What a bacterial DUF6883 domain asks of a nanobody

What is the target? It is a DUF6883 domain-containing protein from Bacteria, and the sequence used here may be only one domain of it. Every structure and every outcome below is computed rather than measured, so read each effect on binding as a prediction drawn from modelled structures.

The target's sequence: MRIRPDATISRDKLVKYLLVSRPWDDKSVFLSRAGYTLANPDDLEHAIRELAASVGASEDARNEYGVFWRVEGELVGPLARLAVELIWMRRQINERFPFVALKPRRVPKKPAKPGDSHVA

The binder is a nanobody of 125 residues, numbered here simply in order along the chain, not by an antibody scheme. Its starting sequence: QVQLVESGGGSVQAGGSLRLSCAASGSLSRFEGVGWFRQAPGKEREGVAALNTYSGKTYYADSVKGRFTVSLDNAKNTVYLQMNSLKPEDTALYYCAASYSFGFVFGDHYEIAYWGQGTQVTVSA

The two are predicted to dock like this:
């Protein structure tokens, strides 16, 4: 399934969440590598919409308020491309489709620490 | 679908300690934020402590900084809350939560993917 073109991206998600330096959920440093800052929030919105239009979404989770859909791919920014996951939610109550989150996608490559293993 | 089950609640005297556990029935690696909320009688549910699963960075409400520690054991899919120097104002129902985004959803109910049922913590003077 593809995310609908009328899916919403709130301004606050851009200027109060993604592009703001925060002590505990700081995505602004990651996004700045591609040239996204508070100076160009519309560029980030456009890139998010372009990615969501170009790649199929898969169901990722459900709660009592709706269904979460995941889009994986690359944001194409002015300075670089970023591997990301986008999370969208189809609301049960009105079937609106708000953007929820952008997460750095873990690129499949080896960790630098060889002793990092899972032990029971 | 993931289920979250809290345990470790109970009654303690002021100055005491408790450790809460939150066992997940599936992997938490899909969620950027895992952590704890609480709700005292007559109050709104508030964020207490949370951990970013990708960076390992932690966040604490000002009222619990220096007293509470959140941690994650990925191998056991278990989130912990170590609560030290407990005060009567810490009395509440404590909920485990898993979220896609930590920053905007720390007090925002509908964007949290999974909630636990809650475990009661009661701190007497």
């Amino acid at each position: 399934m593809r995310i609908r073109p009328d899916a919403t991206i709130s301004r606050d998600k851009l200027v109060k969440y993604l592009l703001v330096s925060r002590p505990w959920d700081d995505k602004s440093v990651f996004l700045s590598r591609a040239g996204y800052t508070l100076a160009n929030p519309d560029d980030l919105e456009h890139a998010i919409r372009e990615l969501a239009a170009s790649v199929g979404a898969s169901e990722d989770a459900r709660n009592e308020y709706g269904v979460f859909w995941r889009v994986e791919g690359e944001l194409v920014g002015p300075l670089a491309r970023l591997a990301v996951e986008l999370i969208w939610m189809r609301r049960q109550i009105n079937e609106r489709f708000p953007f929820v989150a952008l997460k750095p996608r873990r690129v499949p490559k080896k960790p630098a620490k060889p002793g990092d293993s899972h032990v029971a | 679908q993931v289920q979250l089950v809290e345990s470790g609640g109970g009654s303690v005297q002021a100055g005491g300690s408790l450790r809460l556990s939150c066992a997940a029935s599936g992997s938490l690696s899909r969620f950027e934020g895992v952590g704890w909320f609480r709700q005292a009688p007559g109050k709104e549910r508030e964020g207490v402590a949370a951990l970013n699963t990708y960076s390992g960075k932690t966040y604490y409400a000002d009222s619990v900084k220096g007293r509470f520690t959140v941690s994650l054991d990925n191998a056991k899919n278990t989130v912990y809350l170590q609560m030290n120097s407990l005060k009567p104002e810490d009395t509440a129902l404590y909920y485990c939560a898993a979220s896609y985004s930590f920053g905007f959803v720390f007090g925002d109910h509908y964007e949290i993917a999974y909630w636990g049922q809650g475990t009661q913590v009661t701190v007497s003077a």

Where does the nanobody sit? It covers a patch that mixes charge with greasy surface. Target residues D60, A61, R62 and N63 lie on a strand, with F68, R70, E85, I87, M89 and R91 on strands close by. K13, Y17 and K27 come from helices, and W24 and D25 from a loop. V100, A101 and K103 complete the site.

How does the starting nanobody hold on? Mostly through its third loop, CDR3. Binder Y100 hydrogen-bonds to target D60 and lies over A61, F68 and I87. Binder F102 rests on W24 and D25, Y110 covers Y65, M89 and R91, and E111 forms a salt bridge with K13. From CDR1, binder R30 pairs with D60 and E32 with K27. This is the first working design, and each variant below is compared with the working design of its moment.

I would like to ask, if you don't mind, whether G103S/F104Y is bad news for the binding of the binder. No, it is neither good nor bad: predicted binding is about the same, and the working design stays as it was. Both residues sit in the middle of CDR3. G103 only grazes W24 and D25, and F104 has no steady contact. In the variant, S103 hydrogen-bonds to R22 and D25 and touches Y17 and W24, while Y104 reaches K13. Perhaps these polar groups gain little because water already satisfied them.

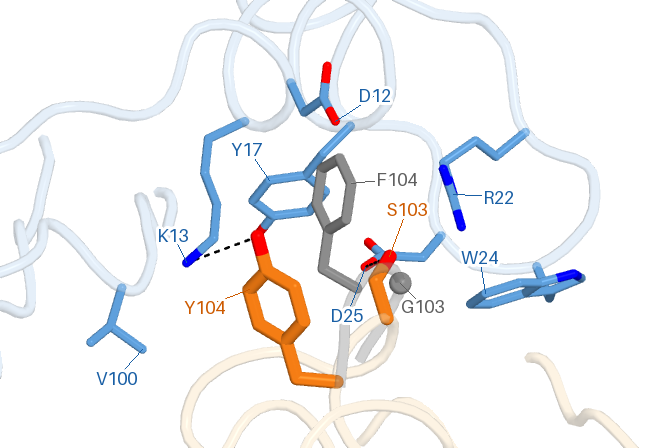
Close-up of G103S/F104Y, with the old side chains in gray, the new ones in orange and target residues, including K13, Y17, R22, W24 and D25, in blue. In every panel, a dashed line is a polar contact in that particular model; the text follows the consensus of the predictions, so the two can differ.

How would binding to the target shift if the binder took on R30D? It would probably weaken, and by a large margin, so the substitution is dropped. R30 is in CDR1, where its positive side chain forms a salt bridge with target D60 and its backbone hydrogen-bonds to K103, although R70 is an unfriendly like charge nearby. With D30 the modelling settles on no trustworthy placement. The likely reason is repulsion, since an acidic side chain would face the acidic D60.

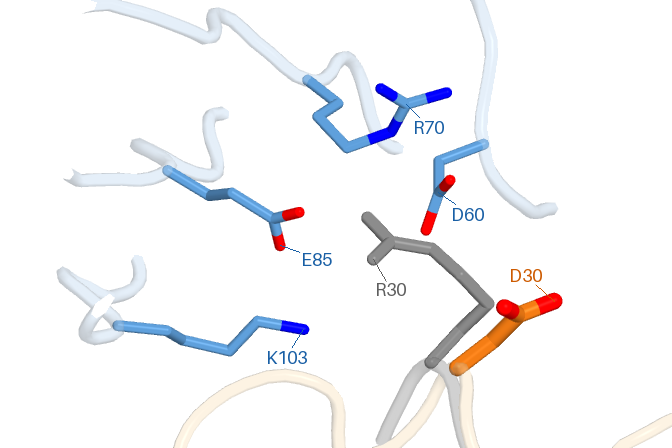
Close-up of R30D, laid onto the earlier design's pose, with target residues D60, R70, E85 and K103.

True or false: S101Y strengthens binding to the target. True; binding is predicted to improve greatly, and Y101 is carried forward into the working design. Position 101 is in CDR3, next to Y100. The small S101 touches only target A101. Y101 keeps that contact and adds Y17 and V100. A larger aromatic side chain can probably cover more of this mostly nonpolar patch than serine can.

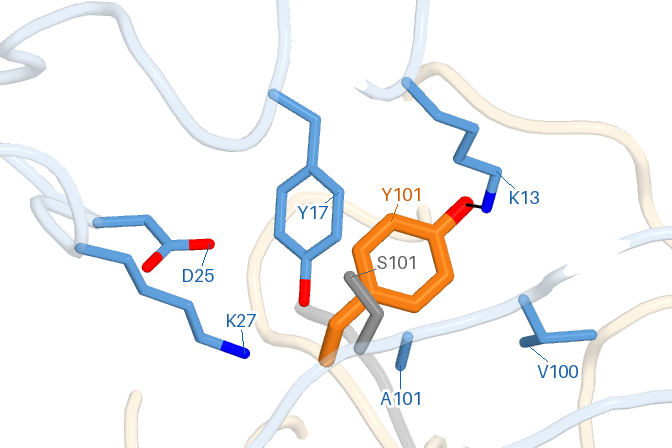
Close-up of S101Y, with target residues including K13, Y17, V100 and A101.

May I ask you to tell me whether the R30N variant binds the target less or more avidly than the working design? Equally avidly, as far as the prediction can tell, so R30 stays. N30 gives up the salt bridge with D60 but keeps the backbone hydrogen bond to K103. Set beside R30D, this suggests that a neutral side chain is tolerable here, and that the harm comes from negative charge more than from losing the salt bridge.

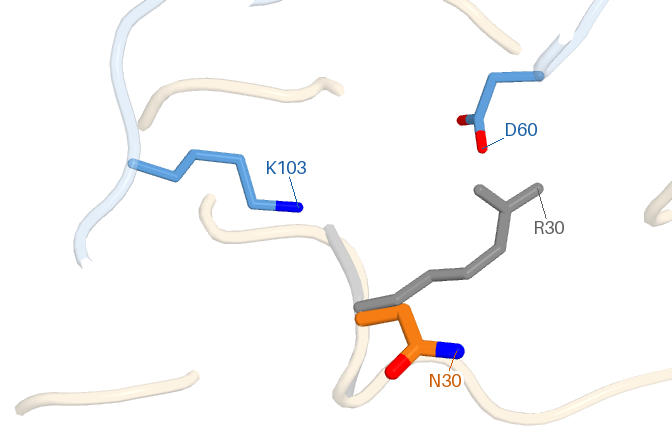
Close-up of R30N, with target residues D60 and K103.

Would ordering F102L give me a better binder than I have now? No, a worse binder is predicted, and F102 is kept. This CDR3 residue lies against target W24 and D25. L102 still touches W24 but loses D25, and binder F106 also comes away from W24. New contacts appear elsewhere, with A50 and N52 reaching W24 and A113 reaching F68, yet they don't make up the difference. Leucine lacks the flat aromatic ring that probably suits W24.

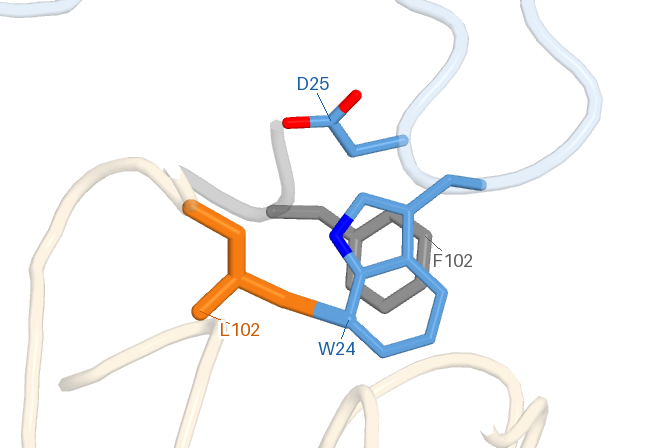
Close-up of F102L, with target residues W24 and D25.

Might I ask whether E32K/Y110V is bad news for the binding of the binder? Yes, it is bad news: predicted binding is far weaker, and neither substitution is kept. E32, in CDR1, forms a salt bridge with target K27, though it also sits near the like-charged D25. Y110, late in CDR3, covers Y65, M89 and R91, and its backbone hydrogen-bonds to N63. Neither new residue gets a reliable placement. K32 would probably repel K27, but the pair was changed together, so the blame cannot be divided.

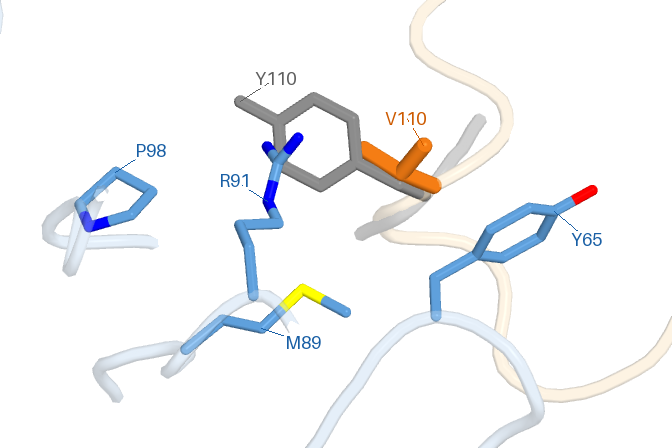
Close-up of Y110V, with target residues Y65, M89, R91 and P98.

How would binding to the target shift if the binder took on Y110L? It would likely weaken, plainly though not drastically, and Y110 remains. L110 keeps its contact with target Y65 but loses M89, R91 and the backbone hydrogen bond to N63. The neighbors shift too: Y101 trades A101 for K13, F102 leaves D25 and F106 leaves W24. Leucine has no polar group to offer near the charged R91, which may be part of the cost.

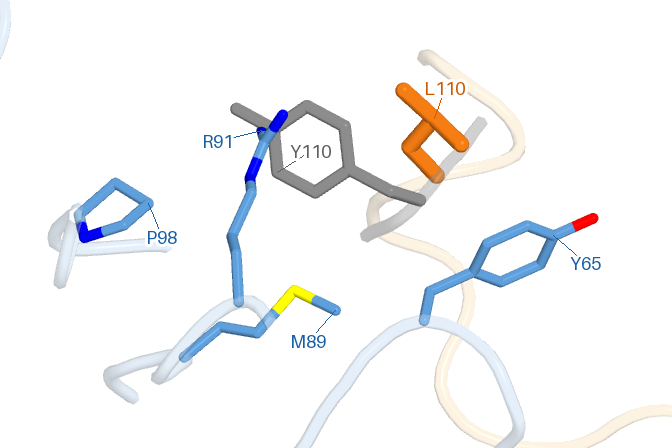
Close-up of Y110L, with target residues Y65, M89, R91 and P98.

True or false: F31M/A113P strengthens binding to the target. True; binding is predicted to improve, and both M31 and P113 join Y101 in the working design. In CDR1, F31 has no steady contact, and M31 does no more than graze K103. Near the end of CDR3, A113 lightly meets R62, N63 and F68, while P113 rests firmly on F68. The larger nonpolar proline probably suits that phenylalanine better, but the two substitutions came together, so neither can claim the gain alone.

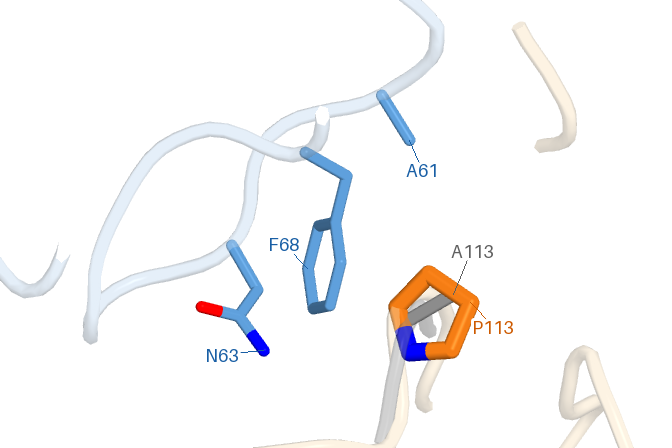
Close-up of A113P, with target residues A61, N63 and F68.

Does the V105Y variant bind the target less or more avidly than the working design? Equally avidly, by prediction, and V105 stays. This position is in the middle of CDR3, and neither V105 nor Y105 makes a steady contact with the target. A side chain that points at nothing on the target has little chance to change binding, even when it becomes much larger and aromatic.

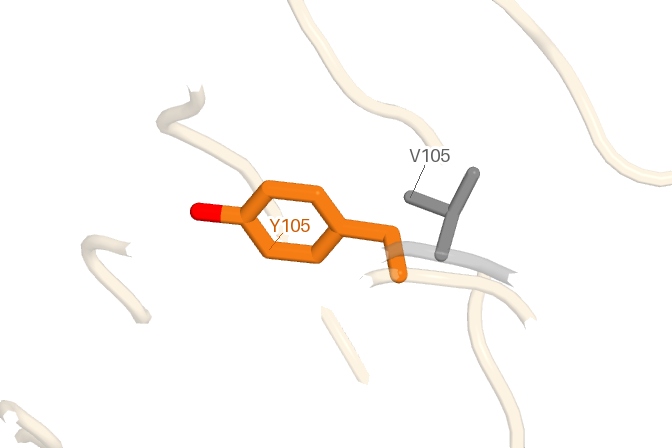
Close-up of V105Y, where no target residue is close enough to be drawn.

Would ordering F106R/Y110S give me a better binder than I have now? No, an equivalent binder is predicted, and the working design is unchanged. R106 still lies against target W24, as F106 does. S110 loses M89 but keeps Y65 and the backbone hydrogen bond to N63, and it adds a hydrogen bond to R91. Binder R30 also moves onto R70. Serine is small but polar, which may be why it fares better beside R91 than leucine, though F106R changed at the same time.

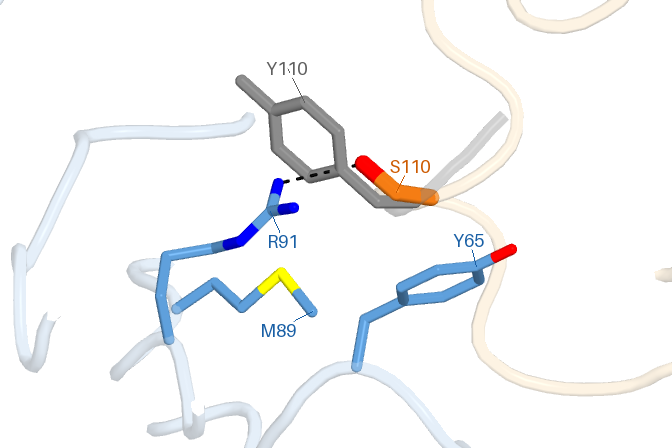
Close-up of Y110S, with target residues Y65, M89 and R91.

Is Y101W bad news for the binding of the binder? Yes, it is bad news, with predicted binding far weaker, so Y101 holds its place. In the current model Y101 touches target Y17 and A101 and hydrogen-bonds to K13. W101 keeps both touches but loses the hydrogen bond, and binder K57 comes away from W24. The larger ring therefore brings no new contact, and the lost polar link to K13 probably accounts for some of the drop.

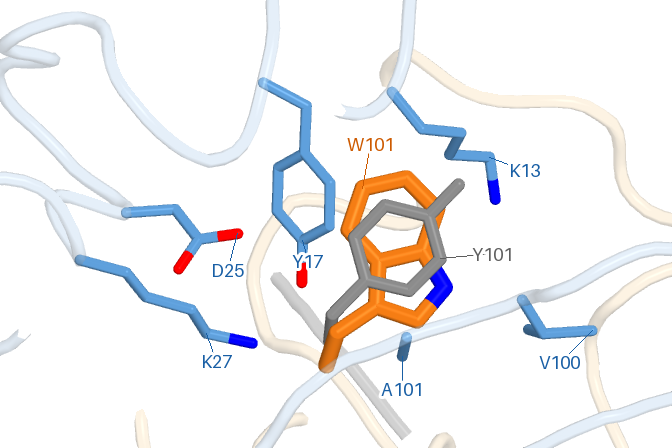
Close-up of Y101W, with target residues including K13, Y17, V100 and A101.

What would happen to binding if the binder took on P113Y? It would likely weaken by a large margin, and P113 is retained. On paper Y113 looks richer: it hydrogen-bonds to target D60 and covers A61, F68 and I87, where P113 meets only F68. Meanwhile F102 loses D25 and F106 loses W24, while N52 gains W24. The contacts alone don't explain so large a fall. One possibility is crowding, because Y100 already occupies much of the same surface.

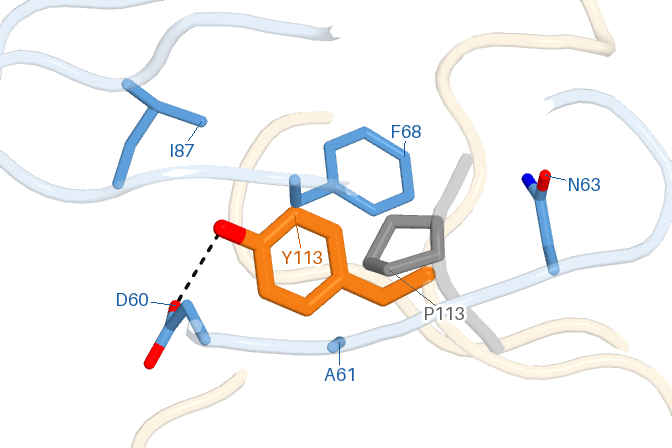
Close-up of P113Y, with target residues D60, A61, N63, F68 and I87.

True or false: R30E/Y101K strengthens binding to the target. False; binding is predicted to become far weaker, and both substitutions are set aside. R30 now forms salt bridges with target D60 and E85, and Y101 hydrogen-bonds to K13 beside Y17 and A101. Neither replacement is placed with any confidence. Each probably puts a charge near its own kind, E30 by D60 and E85, and K101 by K13. The variant cannot say which does more harm, although R30D was already costly on its own.

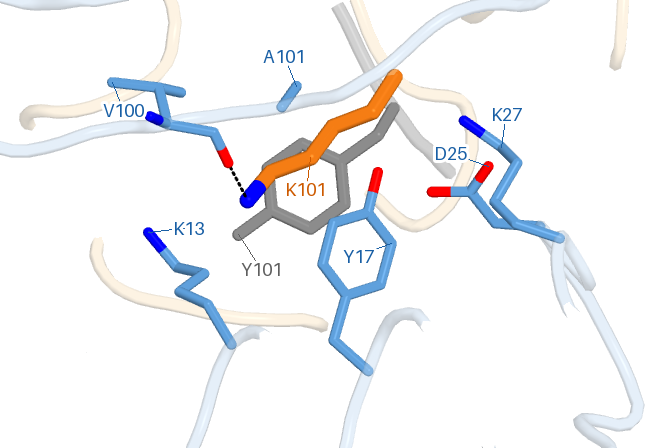
Close-up of Y101K, with target residues including K13, Y17, K27 and A101.

Would the F106P variant bind the target less or more avidly than the working design? Equally avidly, the prediction says, and F106 stays. F106 lies against target W24 from the middle of CDR3, and P106 has no steady contact at all. Binder Y101 also loses A101, while R30 gains R70. The touch on W24 from this position therefore seems dispensable, perhaps because F102 covers the same tryptophan.

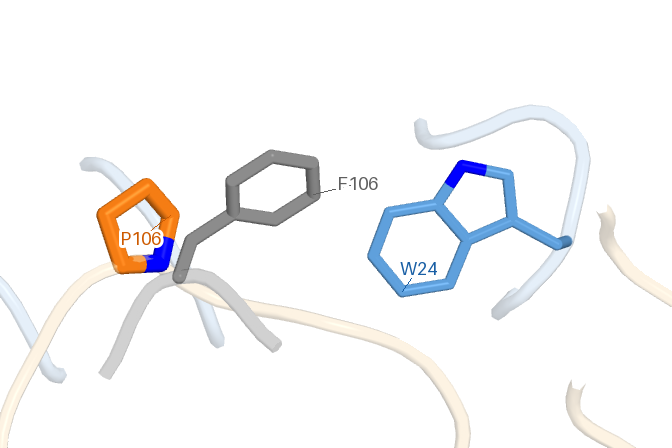
Close-up of F106P, with target residue W24.

Would ordering Y100N/F106I give me a better binder than I have now? No, a worse binder is predicted, and the working design stands. Y100 hydrogen-bonds to target D60 and covers F68 and I87. N100 loses all of that and offers only a backbone hydrogen bond to K103, while I106 leaves W24. R30 also loses its salt bridges with D60 and E85, though R45 gains one with E64. Since F106P alone cost nothing, the loss of the tyrosine's aromatic ring is the likelier cause, but the pair isn't separated here.

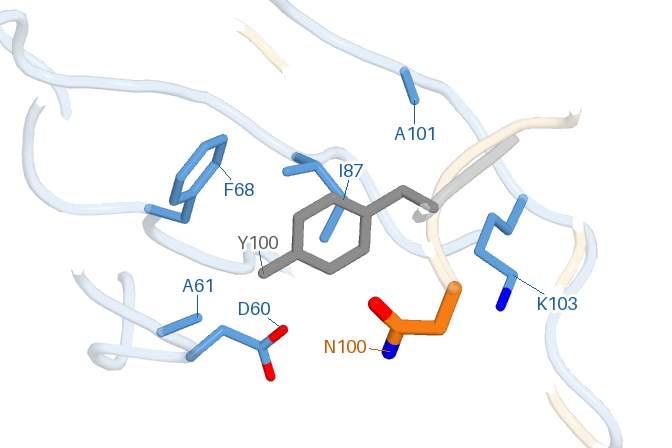
Close-up of Y100N, with target residues including D60, A61, F68, I87 and K103.

And is Y101F/F106H bad news for the binding of the binder? Yes, it is bad news: predicted binding is weaker, and Y101 and F106 both stay. F101 still touches target Y17 and A101 but cannot hydrogen-bond to K13, because it lacks tyrosine's hydroxyl. H106 remains against W24. The missing hydroxyl may matter, in line with the Y101W variant, though F106H could contribute too.

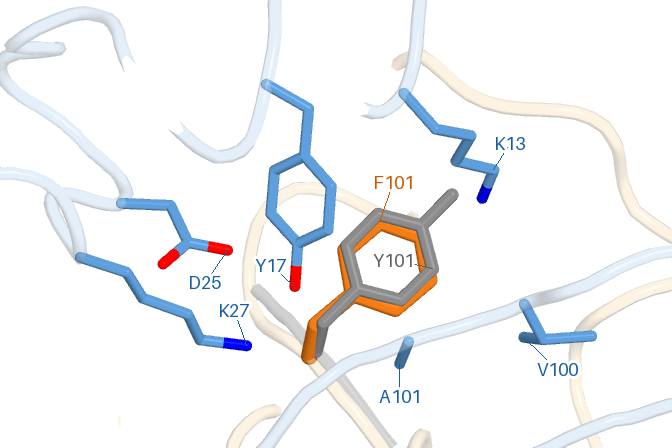
Close-up of Y101F, with target residues including K13, Y17, V100 and A101.

How would binding shift if the binder took on I112T? It would probably weaken, and by a large margin, so I112 is kept. Near the end of CDR3, the backbone of I112 hydrogen-bonds to target N63, and its side chain has no listed role at the interface. T112 gets no dependable placement. The contacts don't explain why exchanging one side chain for a more polar one should cost so much.

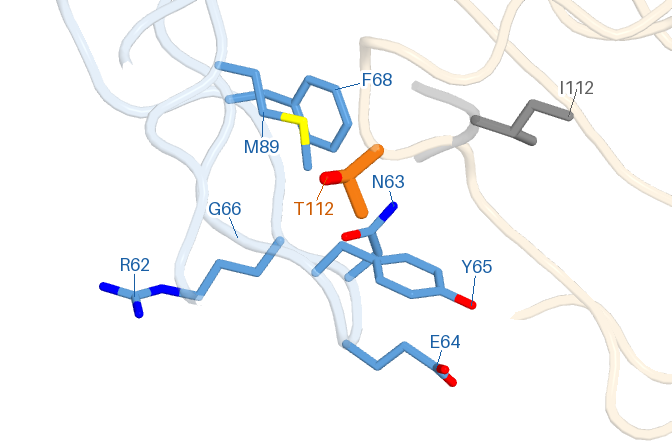
Close-up of I112T, laid onto the earlier design's pose, with target residues including N63, Y65, F68 and M89.

Which design comes out best? It is the working design that carries S101Y, F31M and A113P, predicted to bind far better than the starting nanobody, with moderate confidence in its modelled interface. Its sequence: QVQLVESGGGSVQAGGSLRLSCAASGSLSRMEGVGWFRQAPGKEREGVAALNTYSGKTYYADSVKGRFTVSLDNAKNTVYLQMNSLKPEDTALYYCAASYYFGFVFGDHYEIPYWGQGTQVTVSA

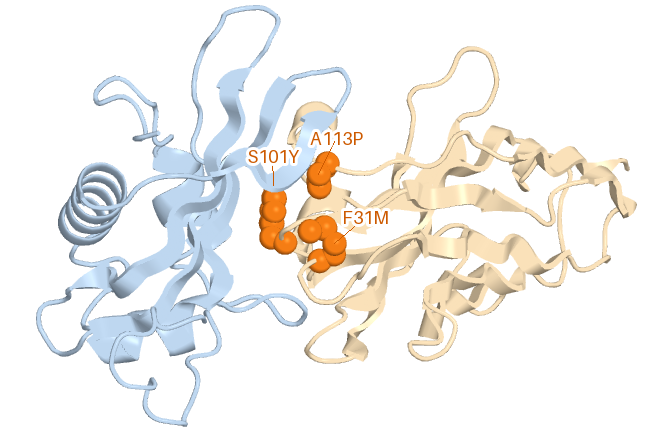
The whole final complex, with the target in pale blue, the binder in pale orange and the side chains that differ from the start shown as orange spheres.

What does this target want from a binder? The predictions favor a CDR3 that carries most of the interface. At position 100 they favor tyrosine, which meets D60, F68 and I87, although asparagine was tried only alongside another substitution. At 101 they favor tyrosine again: it is large enough to cover Y17 and A101 and polar enough to reach K13, while serine, tryptophan and, in combinations, phenylalanine and lysine all fare worse. At 102 an aromatic ring against W24 does better than leucine.

What about the far end of that loop? Position 110 seems to want a polar group near R91. Tyrosine serves, serine may serve, and leucine does not. Position 112 favors isoleucine, for reasons the contacts leave open. Position 113 favors the compact proline over tyrosine, while its advantage over alanine remains tied to F31M. E111, paired with K13, was never varied, so its importance is only inferred.

What should be avoided? Above all, acidic residues at position 30, which faces D60 and E85; arginine or a neutral asparagine is predicted to do equally well there. A lysine at 32, close to K27, is also a doubtful choice, though it was never tested alone. Positions 103 to 106 look more forgiving, and added contacts there brought no predicted gain. The wider lesson is that more contacts don't guarantee better predicted binding: matching charge, size and polarity to the neighboring target residues appears to matter more.